Designing an antibody Fv against a PqqD family protein

The target was a PqqD family protein from Bacillota: MEPIASPTRSDLLQKINEKKYRVNSDYLLREIAGEYAIIPVGTACQISNAVMVPNDTAAFLWNAFQQPRTISEVVAQALEEYEAAEDTIQNSALNFVHDTLRYALLEEVISL

The starting Fv was: VH: QVQLQESGPGLVKPSQTLSLTCSFSGFSISKSVFNIGWIRQPSGKGLEWLAYINSIGLIDYNPSLKSRLTISKDTSKNQVSLKITSVTAADTAVYFCARQTTDLRAYWGQGTLVTVSS VL: DIQMTQSTSSLSASVGDRVTITCRASQRVEYYVAWYQQKPGKAVKLLIYYAVLLASGVPSRFSGSGSGTDYTLTISSLQQEDFATYFCQQHYSYPYTFGQGTKLEIK

Computed backbone of the complex, before any changes:
């Protein structure tokens, strides 16, 4: 009996890259006193009032997902603006999406 | 080479505050996407997750310990710290910091033993 | 909280054996399961992440599988250096909980 092949990292990345994501509009990125802050508003205020202070890369990725974007599109944008290896940028974008989806800071945008 | 190293006091008296520091090399918490967790292991027992901080600024604590925990970052020193107030013998453990992600190689420090004793 | 249960606390096997360690989540965790190896006096080592992906530098004899609530770590041909304790962890939902551990003892 032939073993069933497990999905590779490339297979999983391909499936994730088929989807578009957008930051949850109930969280606003603002600059306050020279620092970025992500502030819950609307319904999110009722769940949590904690202000989040992103680092520069997290703020960049947050802004890149202000419009519905795939991970590949955001990686392409980041490659134009950052002097980092592509796999480093890809890993950063994947981790950002994973972390933000888990806490409902990012949402999948479903096509019509 | 990504490396994490814990630093702690070794010995703490009951009722005092335990302070731990995780120092990083091979990545920068000011510039990288990261998630850093603190985990502890009492001798001969399982792993207990304590606290989490990430590059977005999200902070989360184990609910059973939340009132005693404070996690913070110091970007200028490239460090993450954990404080545990009002310690008892139950807080004696090896404490680990770890970078935990789905698609990066997870990295754990070697651990630092903290003993709570009179 | 999501409970992760490793029903076997210790397991004895011989070099060359195929070893399977299981982990059951109290609810669906959508592949957000990691497997770790811990040896006395050594750092905890990630083996498998996202339930099925082999971490860098980990020998190909290690593999992960599962879905929903049931996840498995497999060592296809046990080696002397695989004597260790193995933990699963879910990071689907906070708090990110661990299984109790399975100690693998070589006969």
């Amino acid at each position: 009996m032939e073993p069933i092949a497990s999905p590779t990292r490339s297979d999983l990345l391909q499936k994730i890259n088929e989807k578009k994501y957008r930051v949850n509009s109930d969280y606003l990125l603002r600059e306050i006193a020279g620092e970025y802050a992500i502030i819950p508003v609307g319904t999110a205020c009722q769940i949590s009032n904690a202000v989040m202070v992103p680092n520069d890369t997290a703020a960049f990725l947050w802004n890149a997902f202000q419009q519905p974007r795939t991970i590949s599109e955001v990686v392409a944008q980041a490659l134009e603006e950052y002097e980092a290896a592509e796999d480093t940028i890809q890993n950063s974008a994947l981790n950002f999406v994973h972390d933000t989806l888990r806490y409902a800071l990012l949402e999948e945008v479903i096509s019509l | 080479q990504v490396q994490l190293q814990e630093s702690g006091p070794g010995l703490v008296k009951p009722s005092q505050t335990l302070s731990l520091t995780c120092s990083f090399s091979g990545f920068s918490i000011s510039k990288s996407v990261f998630n850093i967790g603190w985990i502890r292991q009492p001798s001969g027992k399982g792993l207990e997750w304590l606290a989490y901080i990430n590059s977005i600024g999200l902070i989360d604590y184990n609910p059973s310990l939340k009132s005693r925990l404070t996690i913070s970052k110091d970007t200028s020193k490239n460090q993450v710290s954990l404080k545990i107030t009002s310690v008892t013998a139950a807080d004696t453990a090896v404490y680990f910091c770890a970078r935990q992600t789905t698609d990066l190689r997870a990295y754990w420090g070697q651990g630092t033993l903290v003993t709570v004793s009179s | 909280d999501i409970q992760m249960t490793q029903s076997t606390s210790s397991l004895s096997a011989s070099v060359g054996d195929r070893v399977t360690i299981t982990c059951r989540a109290s609810q669906r965790v959508e592949y957000y399961v990691a497997w770790y190896q811990q040896k006395p006096g050594k750092a905890v080592k990630l083996l498998i992440y996202y339930a099925v992906l082999l971490a860098s530098g980990v020998p190909s004899r290690f593999s992960g599988s599962g879905s929903g609530t049931d996840y498995t770590l497999t060592i296809s041909s046990l080696q002397q250096e695989d004597f260790a304790t193995y933990f699963c962890q879910q990071h689907y939902s906070y708090p990110y909980t661990f299984g109790q551990g399975t100690k693998l003892e070589i006969k």

Numbering is sequential along each chain. Binder residues are marked heavy or light, and all others belong to the target.

The site centered on the helix spanning Asn91 to Tyr103 and the segment from Met52 to Thr57. Heavy CDR1 and CDR2 touched both, heavy CDR3 lay against the helix, and the light chain reached Arg102 and the N-terminal region around Arg9. All structures and binding outcomes were computed, not measured. Each trial made replacements in the best design so far, called the template.

1. Heavy Gly57Arg/light Leu53Ile changed a glycine grazing Met52, Val53 and Pro54, and a leucine resting on Arg9 and Leu12. The pair yielded a far looser predicted binder and was dropped. No reliable pose emerged, so crowding by arginine is only a possible explanation.

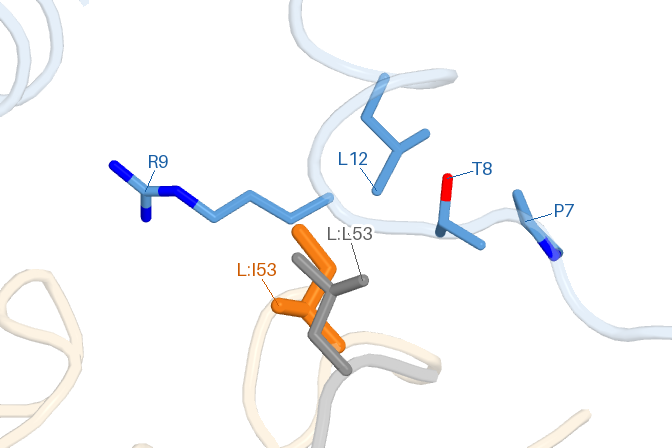
Light Leu53Ile, overlaid on the earlier pose near Arg9 and Leu12, with the old side chain gray, the new orange and target residues blue. Here and below, any dashes link polar atoms that lie close in one sampled model; only those that persist from model to model count as bonds in the text.

2. Heavy Asp103Ser/light Ser93Gln replaced an aspartate that touched Leu94 and hydrogen-bonded to Arg9 and Asn95, and a serine with no steady partner. The predicted effect on binding was unfavorable. Both new residues merely brushed the target, so losing the aspartate's contacts probably mattered.

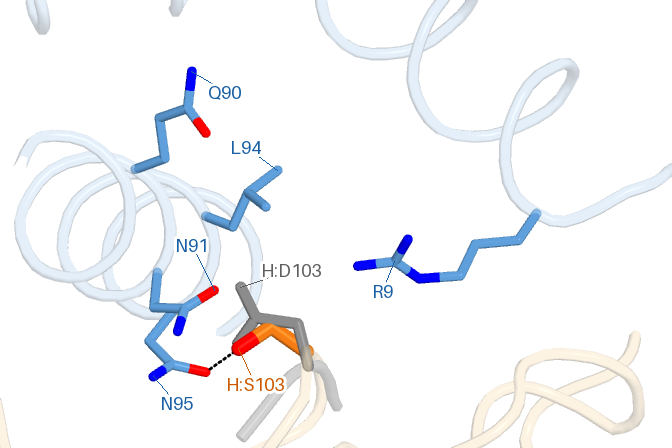
Heavy Asp103Ser beside Arg9, Leu94 and Asn95.

3. Heavy Val33Ser/Leu58Ile altered a valine on Ser92 and a leucine on Met52 and Tyr103. The variant was modelled as roughly affinity-neutral, and the template stayed. Serine still touched Ser92, while isoleucine met Asp99, Tyr103 and Leu105, apparently an even exchange.

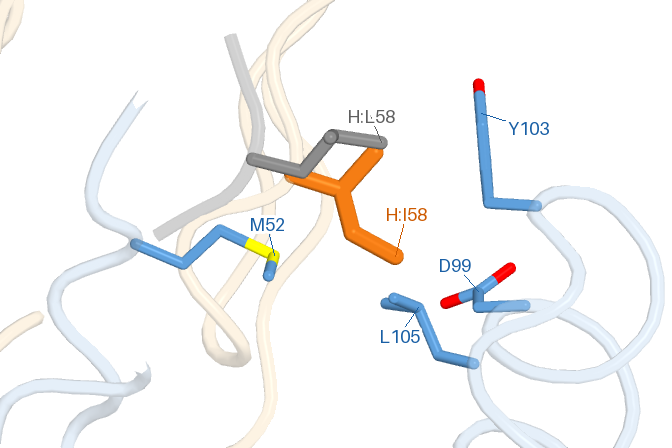
Heavy Leu58Ile among Met52, Asp99, Tyr103 and Leu105.

4. Heavy Ser30Thr/light Tyr96Asn changed a serine skimming Asn55 and Asp56, and a tyrosine hydrogen-bonded to Tyr103. The computed binding verdict was neutral, and neither was kept. Threonine behaved like serine, and asparagine lost the bond to Tyr103, suggesting that it was dispensable.

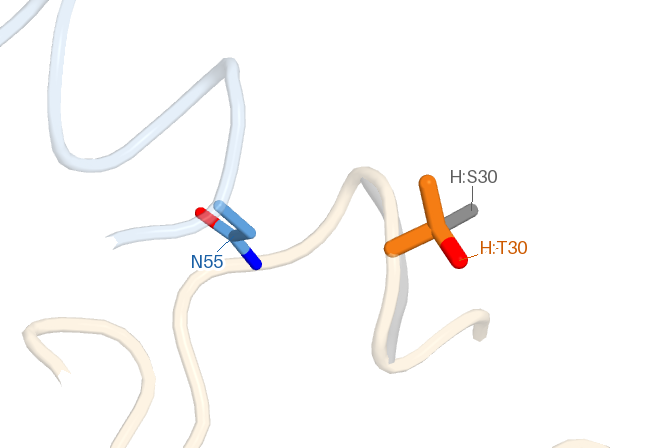
Heavy Ser30Thr beside Asn55.

5. Heavy Val33Tyr/Tyr52Asn replaced the valine on Ser92 and a tyrosine that touched Tyr103 and hydrogen-bonded to Asp99. This yielded a tighter predicted binder, which became the template. In a shifted pose, heavy Tyr33 lay across Ser92, Asn95, Phe96 and Asp99 and hydrogen-bonded to Asp99, while heavy Asn52 made no steady contact. A ring covering the helix, with a hydroxyl for its carboxylate, plausibly helped, although neither replacement was tested alone.

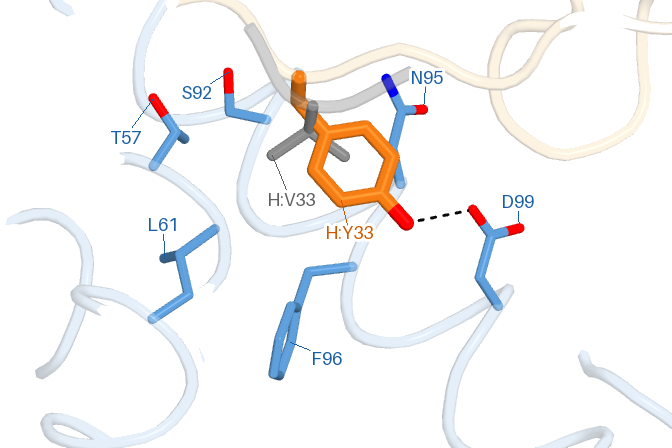
Heavy Val33Tyr with Ser92, Asn95, Phe96 and Asp99.

6. Heavy Ile56Phe/Thr102Val changed an isoleucine on Phe96 and Thr100, and a threonine against Arg9, Leu94, Asn95 and His98. Predicted binding hardly changed, so the template stayed. The pose shifted, and phenylalanine additionally reached Ile38, Met52, Pro54, Ala58 and Trp62, while valine retained only His98. Gains and losses may have cancelled.

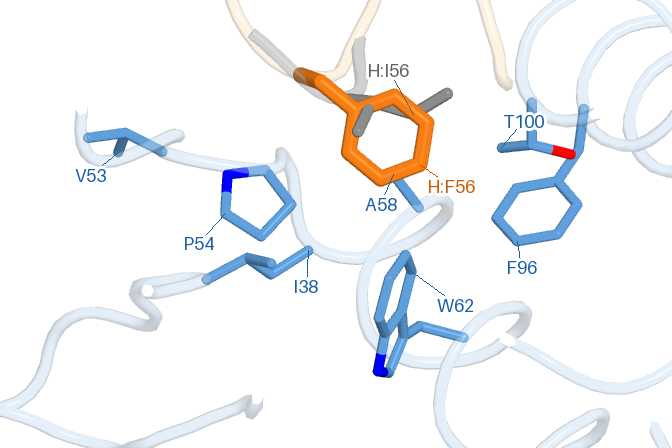
Heavy Ile56Phe among Ile38, Trp62, Phe96 and Thr100.

7. Heavy Asp60Trp/Asp103Thr replaced one aspartate that salt-bridged Arg102 and hydrogen-bonded to Tyr103, and another that touched Thr8. The variant was predicted to reduce affinity greatly. Tryptophan held Tyr103 but could not pair with the charge of Arg102, and threonine only grazed Arg9. Removing negative charge near these arginines may have been costly.

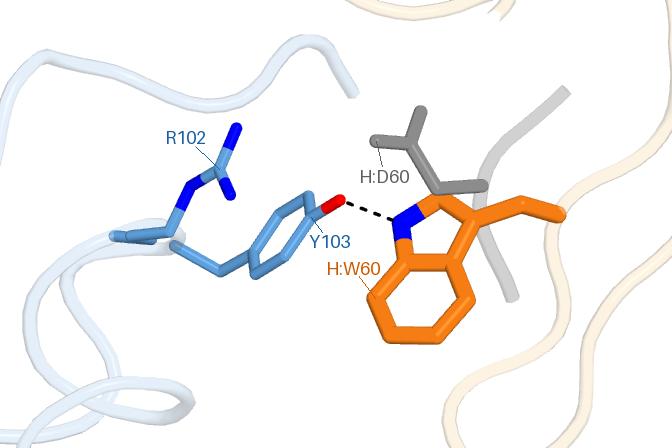
Heavy Asp60Trp beside Arg102 and Tyr103.

8. Heavy Asn54His/Gly57Arg altered an asparagine brushing Asp99 and the glycine next to Met52 and Val53. The computed binding verdict was strongly unfavorable. As in trial 1, the complex could not be placed confidently, which cast suspicion on the shared arginine.

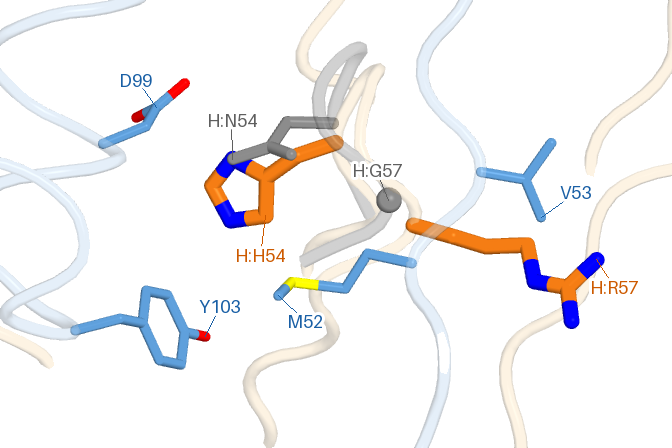
Heavy Asn54His/Gly57Arg with Met52, Val53, Asp99 and Tyr103.

9. Heavy Tyr33Glu/Phe34Leu replaced the tyrosine spanning Ser92 to Asp99 and a phenylalanine grazing Asn55. The pair yielded a much looser predicted binder. The pose moved, and glutamate hydrogen-bonded to Asn95 but lost Phe96 and Asp99, while leucine still grazed Asn55. An acid probably substituted poorly for a ring that donated a hydrogen bond to Asp99.

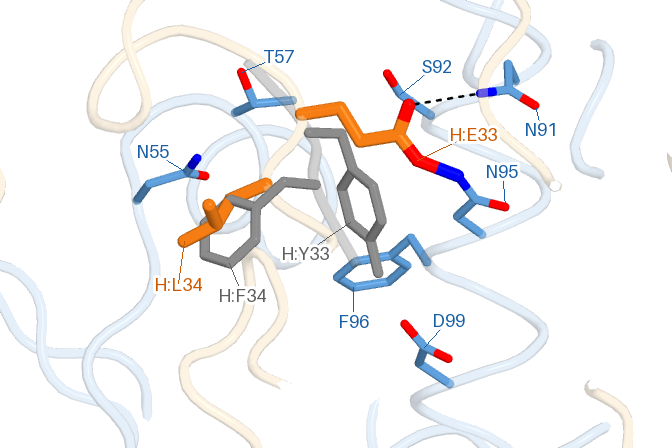
Heavy Tyr33Glu/Phe34Leu with Asn55, Asn95, Phe96 and Asp99.

10. Heavy Asp103Met/light Tyr94Phe changed residues resting on Thr8 and Arg102, respectively. No clear effect on binding was predicted, and the template stayed. Methionine skimmed Ile16 and Asn95, and phenylalanine kept Arg102. Neither this aspartate's charge nor the tyrosine's hydroxyl seemed essential in this template.

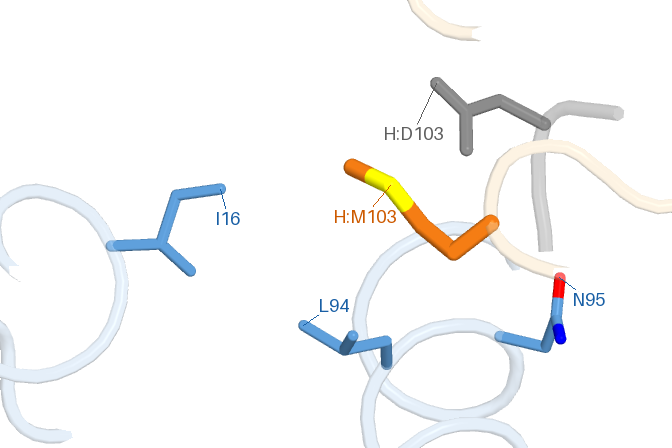
Heavy Asp103Met near Ile16, Leu94 and Asn95, with the old binder overlaid on the new pose.

11. Heavy Ser32Leu/Tyr33Ser altered a serine with a backbone hydrogen bond to Asn55, and the tyrosine on the helix. The variant was modelled as affinity-reducing. Leucine preserved the backbone bond, but heavy Ser33 reached only Ser92. Serine had sufficed in place of valine, but presumably could not match tyrosine's wider coverage.

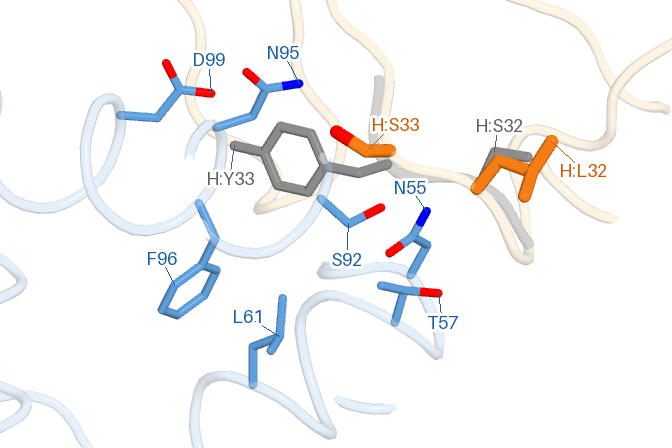
Heavy Ser32Leu/Tyr33Ser with Asn55, Ser92, Phe96 and Asp99.

12. Heavy Ser55Asp/Ile56Phe replaced a serine bonded to Asn55 through both backbone and side chain, and the isoleucine on Phe96 and Thr100. The predicted binding verdict was strongly unfavorable. In a shifted pose, phenylalanine made its broad contacts again, while aspartate kept only the backbone bond and sat near Asp99. Repulsion between the carboxylates was a likely contributor.

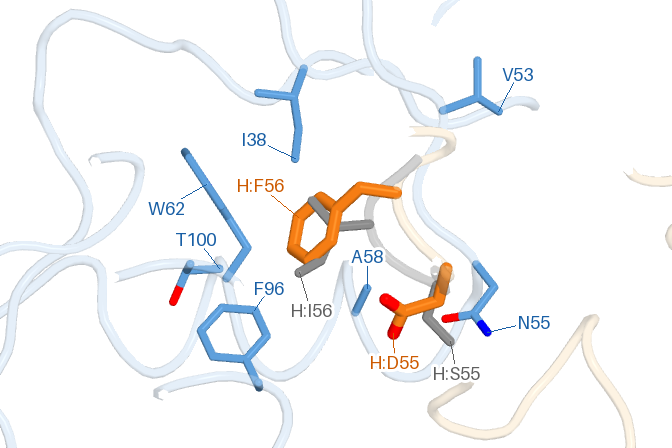
Heavy Ser55Asp/Ile56Phe with Asn55, Trp62, Phe96 and Thr100.

13. Heavy Ile56Phe/light Tyr96Arg changed that same isoleucine and a tyrosine now hydrogen-bonded to His98. This yielded a binder predicted to be about equivalent to the template, which stayed. Phenylalanine again reached Ile38 and Trp62 as the pose moved, while arginine found no steady partner. The extra packing may have been offset by lost bonds, including that from heavy Lys73 to Val53.

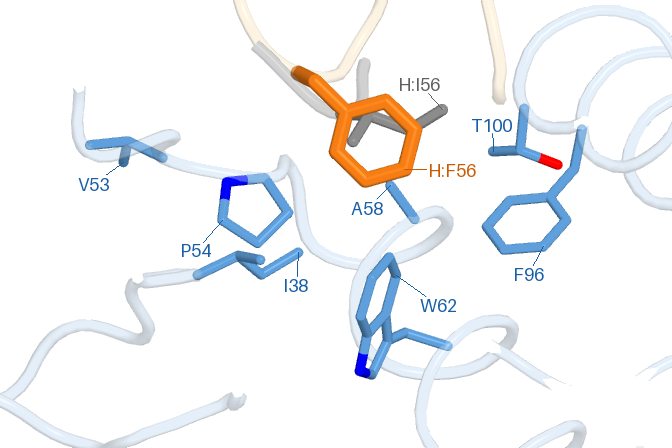
Heavy Ile56Phe with Ile38, Pro54, Trp62 and Phe96.

14. Heavy Leu58Ile/Thr102Ile replaced a leucine on Met52, Tyr103 and Leu105, and the threonine against Arg9, Leu94, Asn95 and His98. The predicted effect on binding was favorable, and this became the template. Heavy Ile58 kept Tyr103 and Leu105. Heavy Ile102 kept Arg9, His98 and the backbone bond to Asn95, and the light chain gained hydrogen bonds to Ser6 and Arg102. Since heavy Leu58Ile had appeared in a neutral pair, the larger nonpolar side chain at heavy 102 may have mattered more, but no variant isolated it.

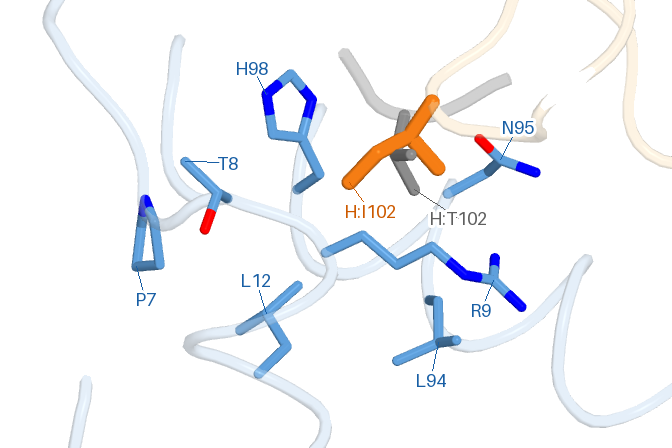
Heavy Thr102Ile among Arg9, Leu94, Asn95 and His98.

15. Heavy Asn54Lys/light Tyr92Gln altered the asparagine near Asp99 and a tyrosine with a backbone bond to Arg102. The variant was predicted to reduce affinity. Lysine met Asp99 and hydrogen-bonded to Tyr103, glutamine kept the backbone bond, and light Tyr94 lost Glu2. These contacts did not readily explain the decline.

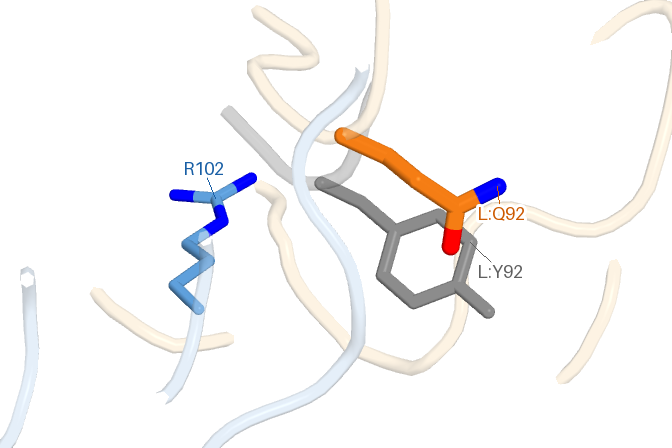
Light Tyr92Gln beside Arg102.

16. Heavy Ser30Arg/Ser32His changed serines with backbone bonds to Asp56 and Asn55, respectively. The computed binding verdict was neutral, and neither was kept. Both bonds survived, and arginine added a salt bridge to Asp56, which perhaps only repaid the cost of desolvating the charges.

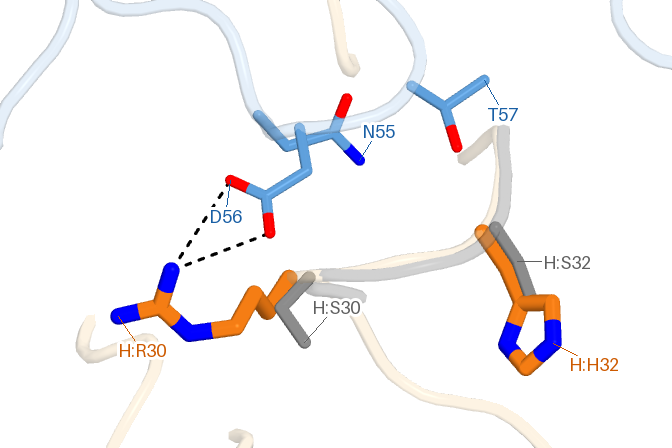
Heavy Ser30Arg/Ser32His along Asn55, Asp56 and Thr57.

17. Heavy Ile56Phe/Thr101Gln replaced the isoleucine on Phe96 and Thr100, and a threonine grazing Asn95. The pair yielded a looser predicted binder. Phenylalanine spread as before and glutamine settled against Asn95, but the pose shifted, parting heavy Ile58 from Leu105 and breaking the bond from heavy Lys73 to Val53. The added bulk may have unsettled its neighbors.

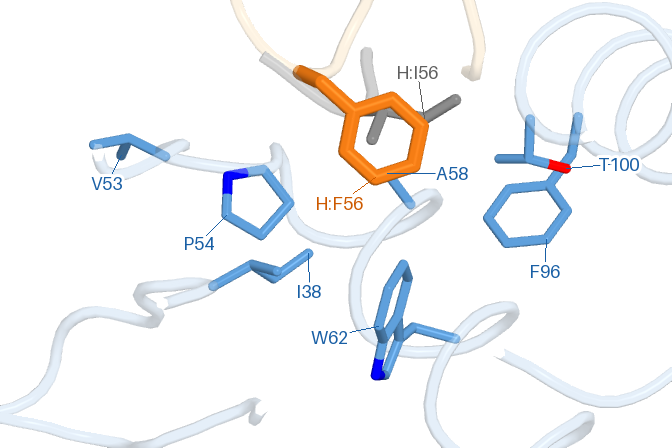
Heavy Ile56Phe with Val53, Trp62, Phe96 and Thr100.

18. Heavy Tyr33Gly/Gly57Ala changed the tyrosine on the helix and the glycine beside Met52, Val53 and Pro54. The predicted effect on binding was strongly unfavorable. Heavy Gly33 lost Asn95, Phe96 and Asp99, while heavy Ala57 pressed on Val53. Losing the ring probably hurt, and the added methyl may have contributed.

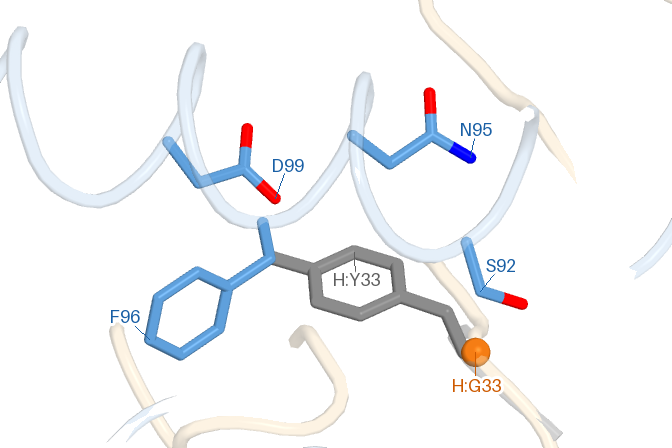
Heavy Tyr33Gly with Ser92, Asn95, Phe96 and Asp99.

The best design came from trial 14 and carried heavy Val33Tyr/Tyr52Asn/Leu58Ile/Thr102Ile. Its interface was modelled confidently, and its predicted binding was far better than that of the starting Fv.

Its sequence was: VH: QVQLQESGPGLVKPSQTLSLTCSFSGFSISKSYFNIGWIRQPSGKGLEWLANINSIGIIDYNPSLKSRLTISKDTSKNQVSLKITSVTAADTAVYFCARQTIDLRAYWGQGTLVTVSS VL: DIQMTQSTSSLSASVGDRVTITCRASQRVEYYVAWYQQKPGKAVKLLIYYAVLLASGVPSRFSGSGSGTDYTLTISSLQQEDFATYFCQQHYSYPYTFGQGTKLEIK

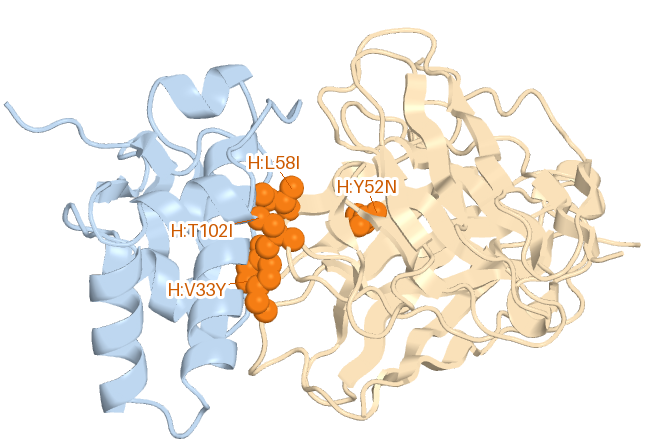
The final complex, with the target pale blue, the binder pale orange and the side chains that differ from the start as orange spheres.

Against this target, the predictions favored tyrosine at heavy 33, covering the helix and hydrogen-bonding to Asp99. They also favored branched nonpolar side chains, with isoleucine at heavy 56 on Phe96 and Thr100, at heavy 58 on Tyr103 and Leu105, and at heavy 102 on Arg9, Asn95 and His98. Heavy 29 to 32 held Asn55 to Thr57 through backbone bonds that survived side-chain replacements, and light 91 and 92 made backbone bonds to Arg102. The favored design retained a small, uncharged serine at heavy 55 for Asn55, glycine at heavy 57, and aspartate at heavy 60 for Tyr103.

Replacements came in pairs, so individual preferences remain inferences. With that caution, the predictions argued against removing the ring at heavy 33, enlarging heavy 57, placing an acid near Asp99, or putting serine or threonine at heavy 103. Phenylalanine at heavy 56 and arginine at heavy 30 added contacts, yet no variant carrying either improved predicted binding.